# Tuning a nanobody against a PemK/MazF family toxin

The target is a type II toxin-antitoxin system PemK/MazF family toxin from Streptomycetaceae.

Target sequence: MEGGAAPPGPGLRPQPGEIWWADVPYEDGPGSKDRPCLVLAVHRGAARVAKITSRYHDERPGVIPLPPGTVGDTHGRPSFLETDELREVRVRDFRRRVGAVDPLLWDQLRHL

Starting nanobody, numbered sequentially rather than by an antibody scheme: EVQLVESGGGLVQAGGSLRLSCVASGITFGNGLTAWYRQPPGNERDWVATIVKDKTAYADSVKGRFTVSRDNAKNTLYLQMNSLEPEDTATYYCWDLRSKIWGQGTLVTVSS

Co-folded model of the target and the binder:
Amino acid sequence: MEGGAAPPGPGLRPQPGEIWWADVPYEDGPGSKDRPCLVLAVHRGAARVAKITSRYHDERPGVIPLPPGTVGDTHGRPSFLETDELREVRVRDFRRRVGAVDPLLWDQLRHL
Amino acid sequence: EVQLVESGGGLVQAGGSLRLSCVASGITFGNGLTAWYRQPPGNERDWVATIVKDKTAYADSVKGRFTVSRDNAKNTLYLQMNSLEPEDTATYYCWDLRSKIWGQGTLVTVSS
Repeated sequence: MEGGAAPPGPGLRPQPGEIWWADVPYEDGPGSKDRPCLVLAVHRGAARVAKITSRYHDERPGVIPLPPGTVGDTHGRPSFLETDELREVRVRDFRRRVGAVDPLLWDQLRHL
Repeated sequence: EVQLVESGGGLVQAGGSLRLSCVASGITFGNGLTAWYRQPPGNERDWVATIVKDKTAYADSVKGRFTVSRDNAKNTLYLQMNSLEPEDTATYYCWDLRSKIWGQGTLVTVSS
């Protein structure tokens, strides 16, 4: 009987298409930072994510500008999805679910 | 085969207006994410505007002057450009997230 084996962690596991705050390790040094992320795929207790930023200063290829409200946000400003540098984050490092990306947008992003 | 074809570019004096069109074949835009970018001569391609469903976002440099829209019956994305300035001179490109296809571009030249 599996009734006593609830998933560890904060109660819910990240799912593809959801936006979460997660503790993402720095690429080039010790430490980590909480960042909003779009969950692209989940496997073996880790998730592949794309970071979300409110910064507007980079027009890099692979950064997708998104209208307000498309990533569970309420700021009234565009969001920027960084698809050019995907990260792997352990499920235990996901802190808090923010919401889900617009279903129509998810249909276009899930193949990344 | 998916193709995006831009048209409507040309020579216009500062303060003038143009409407660009992007017709898709091989795909249906629908409510998906589509965008306009531009590449000024000798420079990198810059984001201009995004539309997904009925939500839009604009680069700061074009807010209030440009309007992105879409006519799904004609499978066509539009960019209405008003109060044109010489700095708007660029080749304008249509982009579709689902297919990740770029159009071939339409040149806009704004003379002083």

Every structure and binding effect here is a computational prediction, not a laboratory measurement.

## The CDR loops

Does mutating binder threonine 56 to isoleucine weaken or strengthen the nanobody's grip? It strengthens the predicted grip, and this mutant becomes the template, the design that later mutations build on. Both side chains sit in CDR2 and only graze the target's loop residues Pro67 and Pro68. Next door, binder Lys55 gains a contact with target Thr70, but the contacts at position 56 itself do not explain the improvement.

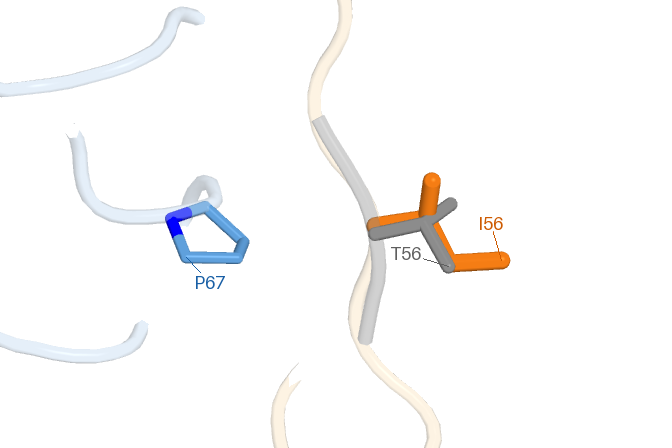
Threonine 56 to isoleucine near target Pro67, with the old side chain in gray, the new one in orange and the target's residues in blue. In every panel, a dashed line is a polar contact in that particular model; the text goes by what most predictions agree on, which may be fewer bonds.

Is affinity lost or gained with threonine 50 to phenylalanine, tyrosine 58 to arginine and leucine 97 to tyrosine? Predicted affinity falls sharply, and no reliable binding pose emerges. In the template, Thr50 hydrogen-bonds to the backbone of target Pro65, Leu97 rests against target Gln108 and Leu109, and Tyr58 has no steady partner. The new aromatic rings may be too bulky, though no single mutation can be blamed.

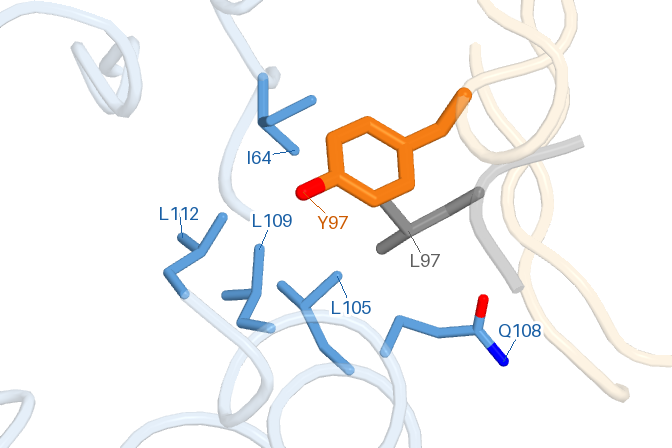
Leucine 97 to tyrosine among target Ile64, Leu105, Gln108, Leu109 and Leu112.

How do glycine 32 to serine, lysine 53 to tyrosine and arginine 98 to glycine rate together? Most likely very harmful, by prediction. Binder Lys53 gives up a salt bridge to target Asp102, and Arg98 loses the side chain that lay against target Gln108, while Gly32 had little contact to lose. The mutant cannot be placed with confidence, so the cause stays uncertain.

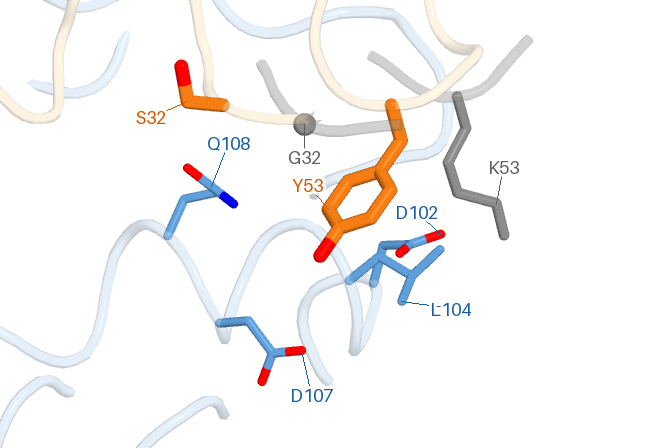
Lysine 53 to tyrosine and glycine 32 to serine, with target Asp102, Leu104, Asp107 and Gln108.

Do glycine 32 to proline, leucine 33 to tryptophan and isoleucine 56 to glutamine loosen or tighten the grip? They loosen the modelled grip greatly, leaving no dependable pose. The template's Leu33, in CDR1, nestles against target Ile64 and Leu105 and makes a backbone hydrogen bond to Gln108. A rigid proline followed by a large tryptophan could plausibly upset both the backbone and the fit.

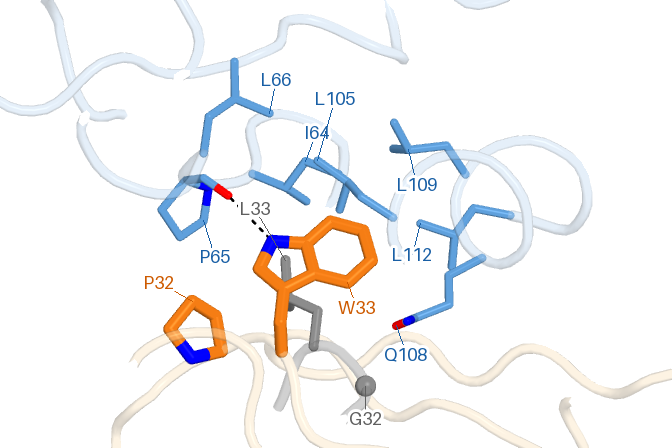
Leucine 33 to tryptophan and glycine 32 to proline, near target Ile64, Pro65, Leu105 and Gln108.

## Between the target's prolines and its helix

Does the mutant with glycine 30 to alanine, valine 52 to phenylalanine and alanine 57 to aspartate lose or gain affinity? It gains predicted affinity and becomes the template. In CDR2, Val52 touched only target Pro67, whereas Phe52 also reaches Asp102 and the helix residues Leu104 and Leu105. Binder Asp57 meets target Pro68 instead of Pro67 and Pro78, and Ala30 makes no steady contact.

Nearby, binder Asn31 gains a backbone hydrogen bond to target Gln108, Thr50 loses its bond to Pro65, and Leu33 shifts from Ile64 to Pro67. A ring bridging the nonpolar surfaces of loop and helix is an appealing explanation, but it is not tested alone.

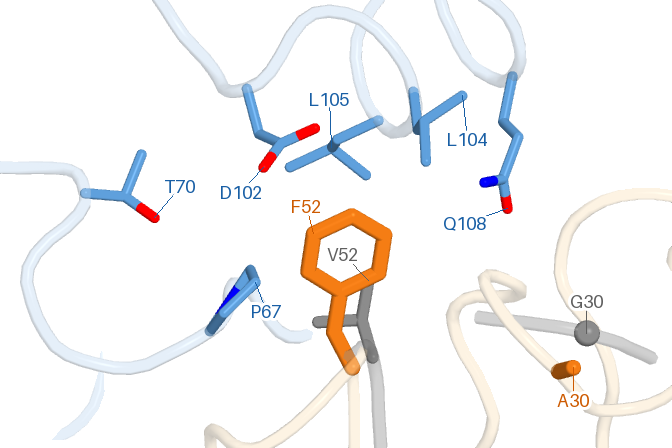
Valine 52 to phenylalanine and glycine 30 to alanine, with target Pro67, Asp102, Leu104 and Leu105.

What is the verdict on threonine 50 to aspartate, phenylalanine 52 to tyrosine and leucine 97 to alanine? Very harmful to predicted binding, with no trustworthy pose. Judging from the template, aspartate brings a charge up to target Pro65, tyrosine adds a hydroxyl to a well-surrounded ring, and alanine gives up leucine's reach to target Ile64, Gln108 and Leu109. Any of these could contribute.

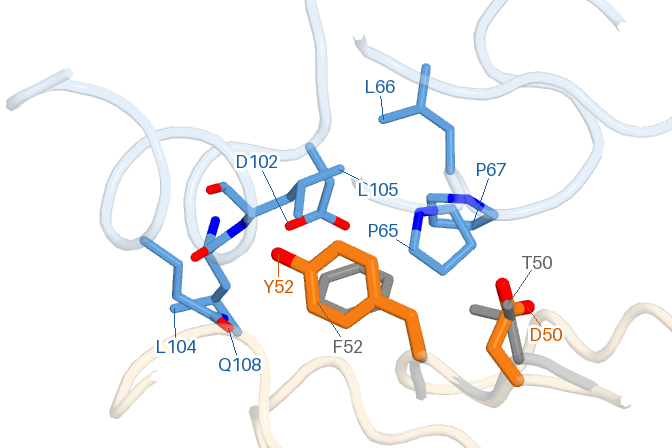
Phenylalanine 52 to tyrosine and threonine 50 to aspartate, overlaid on the template's pose beside target Pro65, Pro67, Asp102 and Leu104.

Is the grip weaker or stronger with glycine 32 to serine, alanine 35 to isoleucine and threonine 50 to valine? Stronger in the prediction, and all three join the template. Binder Ser32 hydrogen-bonds to target Gln108, Ile35 presses on the Pro65 that alanine only brushed, and Val50 covers Leu66 as well as Pro65. Valine resembles threonine with a methyl in place of the hydroxyl, which probably suits this nonpolar patch. Elsewhere, binder Arg98 gains a salt bridge to target Asp107, and binder Glu44 no longer holds its charge close to the target's acidic Asp58 and Glu59.

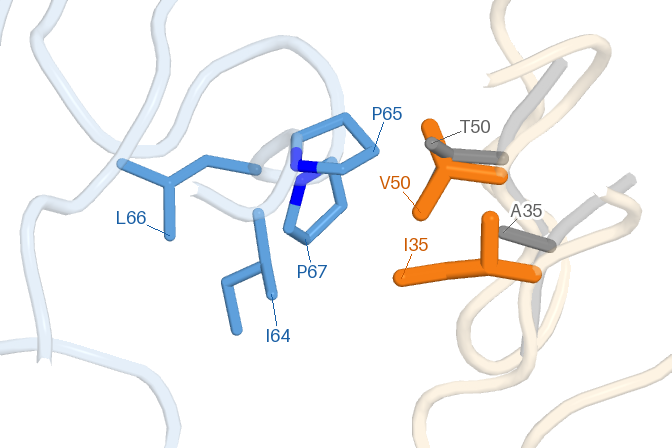
Threonine 50 to valine and alanine 35 to isoleucine, along target Ile64, Pro65, Leu66 and Pro67.

Does affinity fall or rise with asparagine 31 to phenylalanine, serine 32 to threonine and leucine 33 to glutamate? Computed affinity falls steeply, although these CDR1 residues keep their hydrogen bonds to target Gln108. Binder Glu33 now lies against target Pro67 and Leu105, where burying a charge is probably costly. The framework's Glu44 and Asp46 also come near like charges on target Glu59 and Asp58, which may add to the penalty.

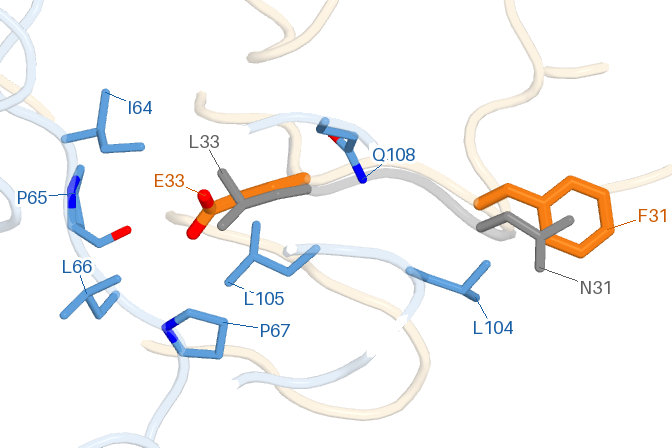
Leucine 33 to glutamate and asparagine 31 to phenylalanine, with target Pro67, Leu104, Leu105 and Gln108.

How should we rate valine 50 to threonine, isoleucine 56 to alanine and arginine 98 to leucine? Most likely harmful to binding, as modelled. Binder Thr50 scarcely reaches target Pro65 and lets go of Leu66, Ala56 still skims Pro68, and Leu98 cannot pair with Asp107. In CDR3, Trp95 and Leu97 also lose target Ile64, so thinner nonpolar packing is a reasonable suspect.

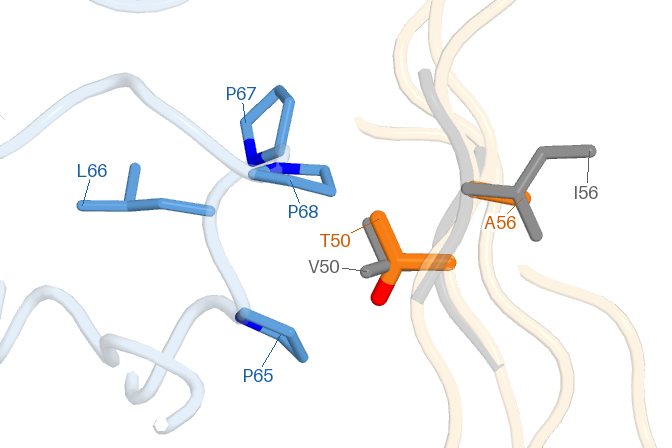
Valine 50 to threonine and isoleucine 56 to alanine, along target Pro65, Leu66, Pro67 and Pro68.

## Around target Gln108 and Pro68

Does serine 32 to asparagine weaken or strengthen the hold on the target? Neither: the predicted hold is essentially unchanged, and the template keeps serine. Asparagine leans on target Gln108 without the hydrogen bond that serine makes, suggesting that this bond is dispensable.

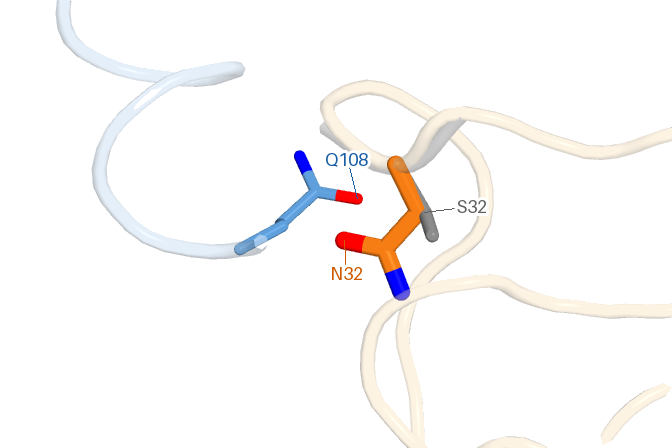
Serine 32 to asparagine beside target Gln108.

Does isoleucine 56 to tyrosine cost affinity or add to it? It costs predicted affinity. The ring only grazes target Pro67 and Pro68, while binder Lys55 slides from Pro68 to Pro67 and binder Leu97 loses target Ile64. The larger side chain may disturb the nanobody's seating, but its own contacts offer no clear explanation.

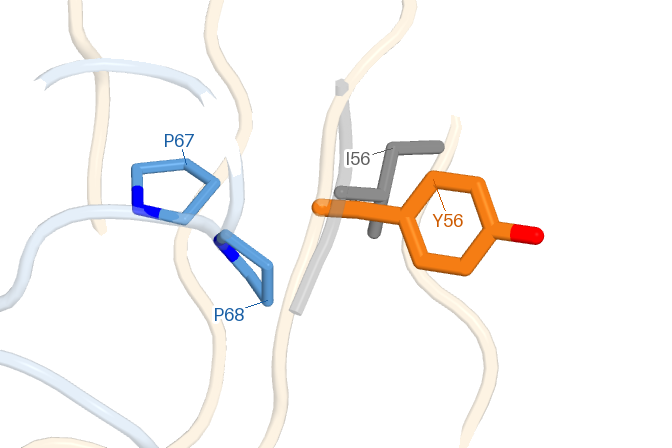
Isoleucine 56 to tyrosine beside target Pro67 and Pro68.

How does arginine 98 to leucine rate on its own? Most likely neutral for predicted binding, so arginine stays. Leucine loses the salt bridge to target Asp107 but still lies against Gln108. The charge pair therefore seems to add little, and the earlier loss in the mutant carrying Leu98 points more toward its Thr50, its Ala56 or the combination.

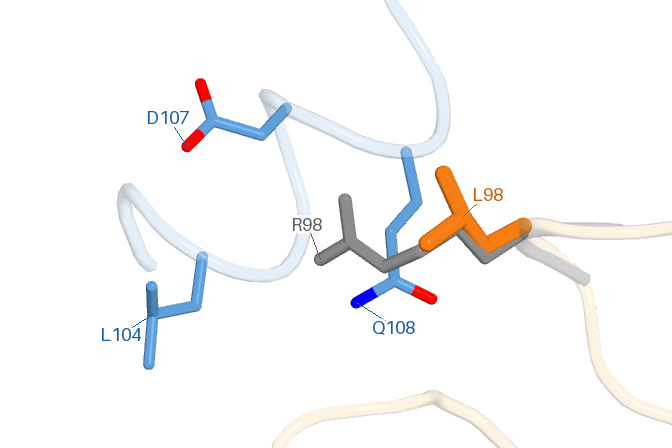
Arginine 98 to leucine, with target Leu104, Asp107 and Gln108.

## Across the target's strand, loop and helix

Do serine 32 to aspartate, leucine 33 to proline and leucine 97 to aspartate weaken or strengthen the grip? They weaken the predicted grip severely, and no convincing pose is found. In the template, Leu33 covers target Pro67 and Leu105, and Leu97 covers Ile64, Gln108 and Leu109. Proline lacks a backbone amide hydrogen and constrains the loop, while aspartate is short and charged, so neither seems a good substitute for leucine here.

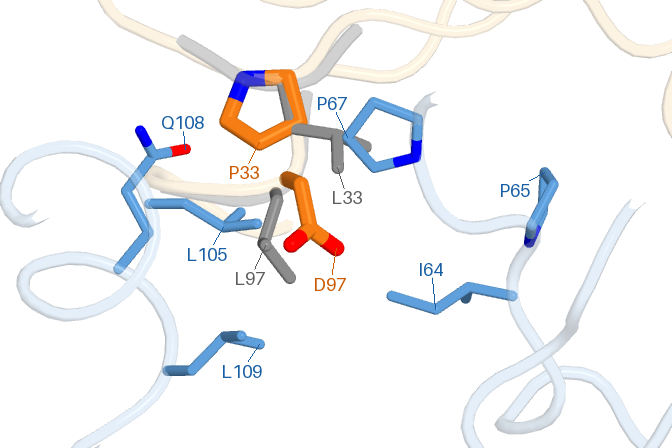
Leucine 33 to proline and leucine 97 to aspartate, overlaid on the template's pose near target Ile64, Pro67, Leu105, Gln108 and Leu109.

Is affinity lost or gained with serine 32 to glycine, lysine 55 to isoleucine and isoleucine 56 to lysine? Much predicted affinity is lost. Binder Gly32 drops the hydrogen bond to target Gln108, Ile55 touches Pro67 as well as Pro68, and Lys56 stays at the margin. The salt bridge from binder Arg98 to target Asp107 also disappears. Since other mutants shed each of those bonds without harm, the contacts do not readily explain so large a drop.

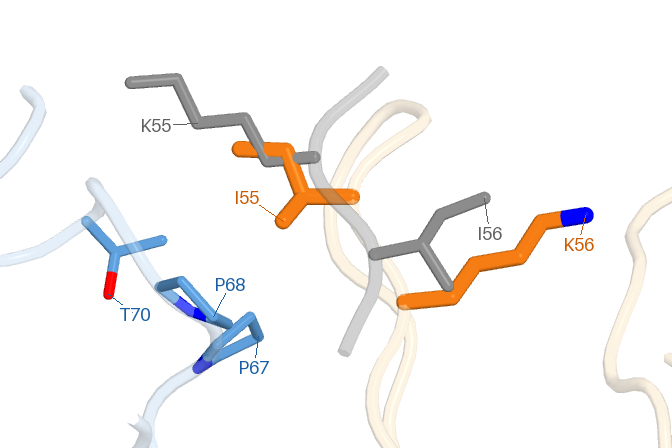
Lysine 55 to isoleucine and isoleucine 56 to lysine, near target Pro67, Pro68 and Thr70.

What is the verdict on phenylalanine 52 to valine, lysine 53 to asparagine and leucine 97 to tyrosine? Most likely very harmful to computed binding. Binder Val52 no longer reaches target Asp102 or Leu104, and Asn53 trades the Asp102 salt bridge for contact with Leu104. Binder Tyr97 adds target Thr83, yet Ser32 and Leu33 both lose their hydrogen bonds to target Gln108. The extra contact apparently cannot offset the losses along the helix.

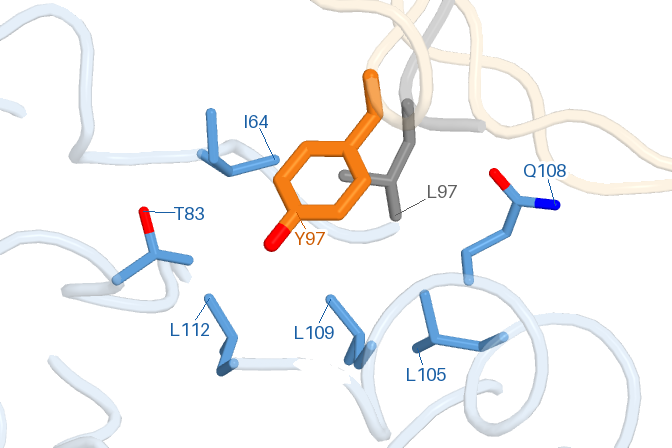
Leucine 97 to tyrosine among target Ile64, Thr83, Gln108 and Leu109.

Does serine 32 to glutamine loosen or tighten the grip? Neither: the modelled grip is about the same, and serine remains. Glutamine hardly touches target Gln108, another sign that binder position 32 does not need a hydrogen bond there.

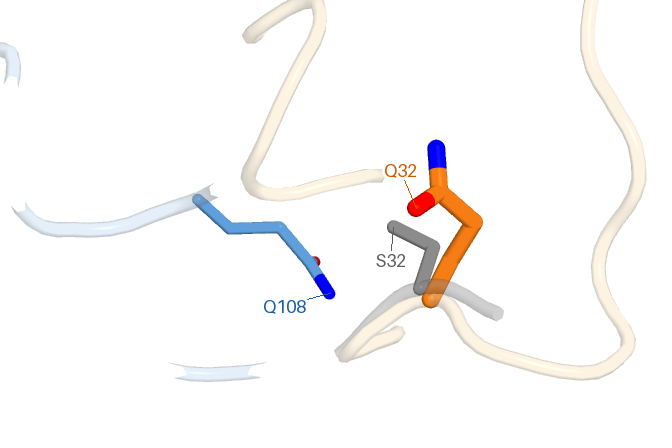
Serine 32 to glutamine beside target Gln108.

## The whole interface

The best design carries glycine 30 to alanine, glycine 32 to serine, alanine 35 to isoleucine, threonine 50 to valine, valine 52 to phenylalanine, threonine 56 to isoleucine and alanine 57 to aspartate. Its predicted binding is far better than the starting nanobody's, and its interface is modelled with confidence.

Final sequence: EVQLVESGGGLVQAGGSLRLSCVASGITFANSLTIWYRQPPGNERDWVAVIFKDKIDYADSVKGRFTVSRDNAKNTLYLQMNSLEPEDTATYYCWDLRSKIWGQGTLVTVSS

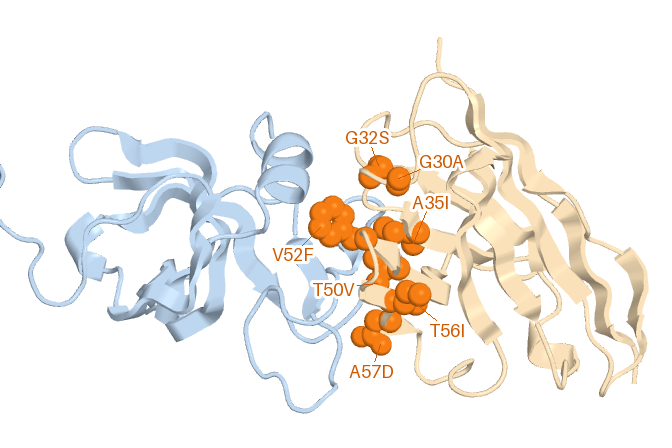
The final complex, with the target in pale blue, the binder in pale orange and the side chains that differ from the start as orange spheres.

The predictions favor a binder that lays nonpolar side chains across the target's Ile64 to Pro67 stretch and the helix bearing Leu104, Leu105 and Leu109. On the binder, that means leucines at 33 and 97, isoleucine at 35, valine at 50 and phenylalanine at 52, although the evidence for each comes from combined mutations. Binder Trp47 and Trp95, never mutated, extend this surface, the former over target Tyr56 and Phe80 and the latter over Ile64.

Around that core, the favored design keeps backbone hydrogen bonds from CDR1 to target Gln108 and a salt bridge from binder Lys53 to target Asp102. Isoleucine is preferred at binder position 56, for reasons the contacts leave open. There is more freedom at 32, which accepts serine, asparagine or glutamine, and at 98, which accepts arginine or leucine. The predictions disfavor tyrosine at binder position 56, along with combinations that put acidic residues at 33, 50 or 97, prolines at 32 or 33, or bulky aromatic rings at 33, 50 or 97.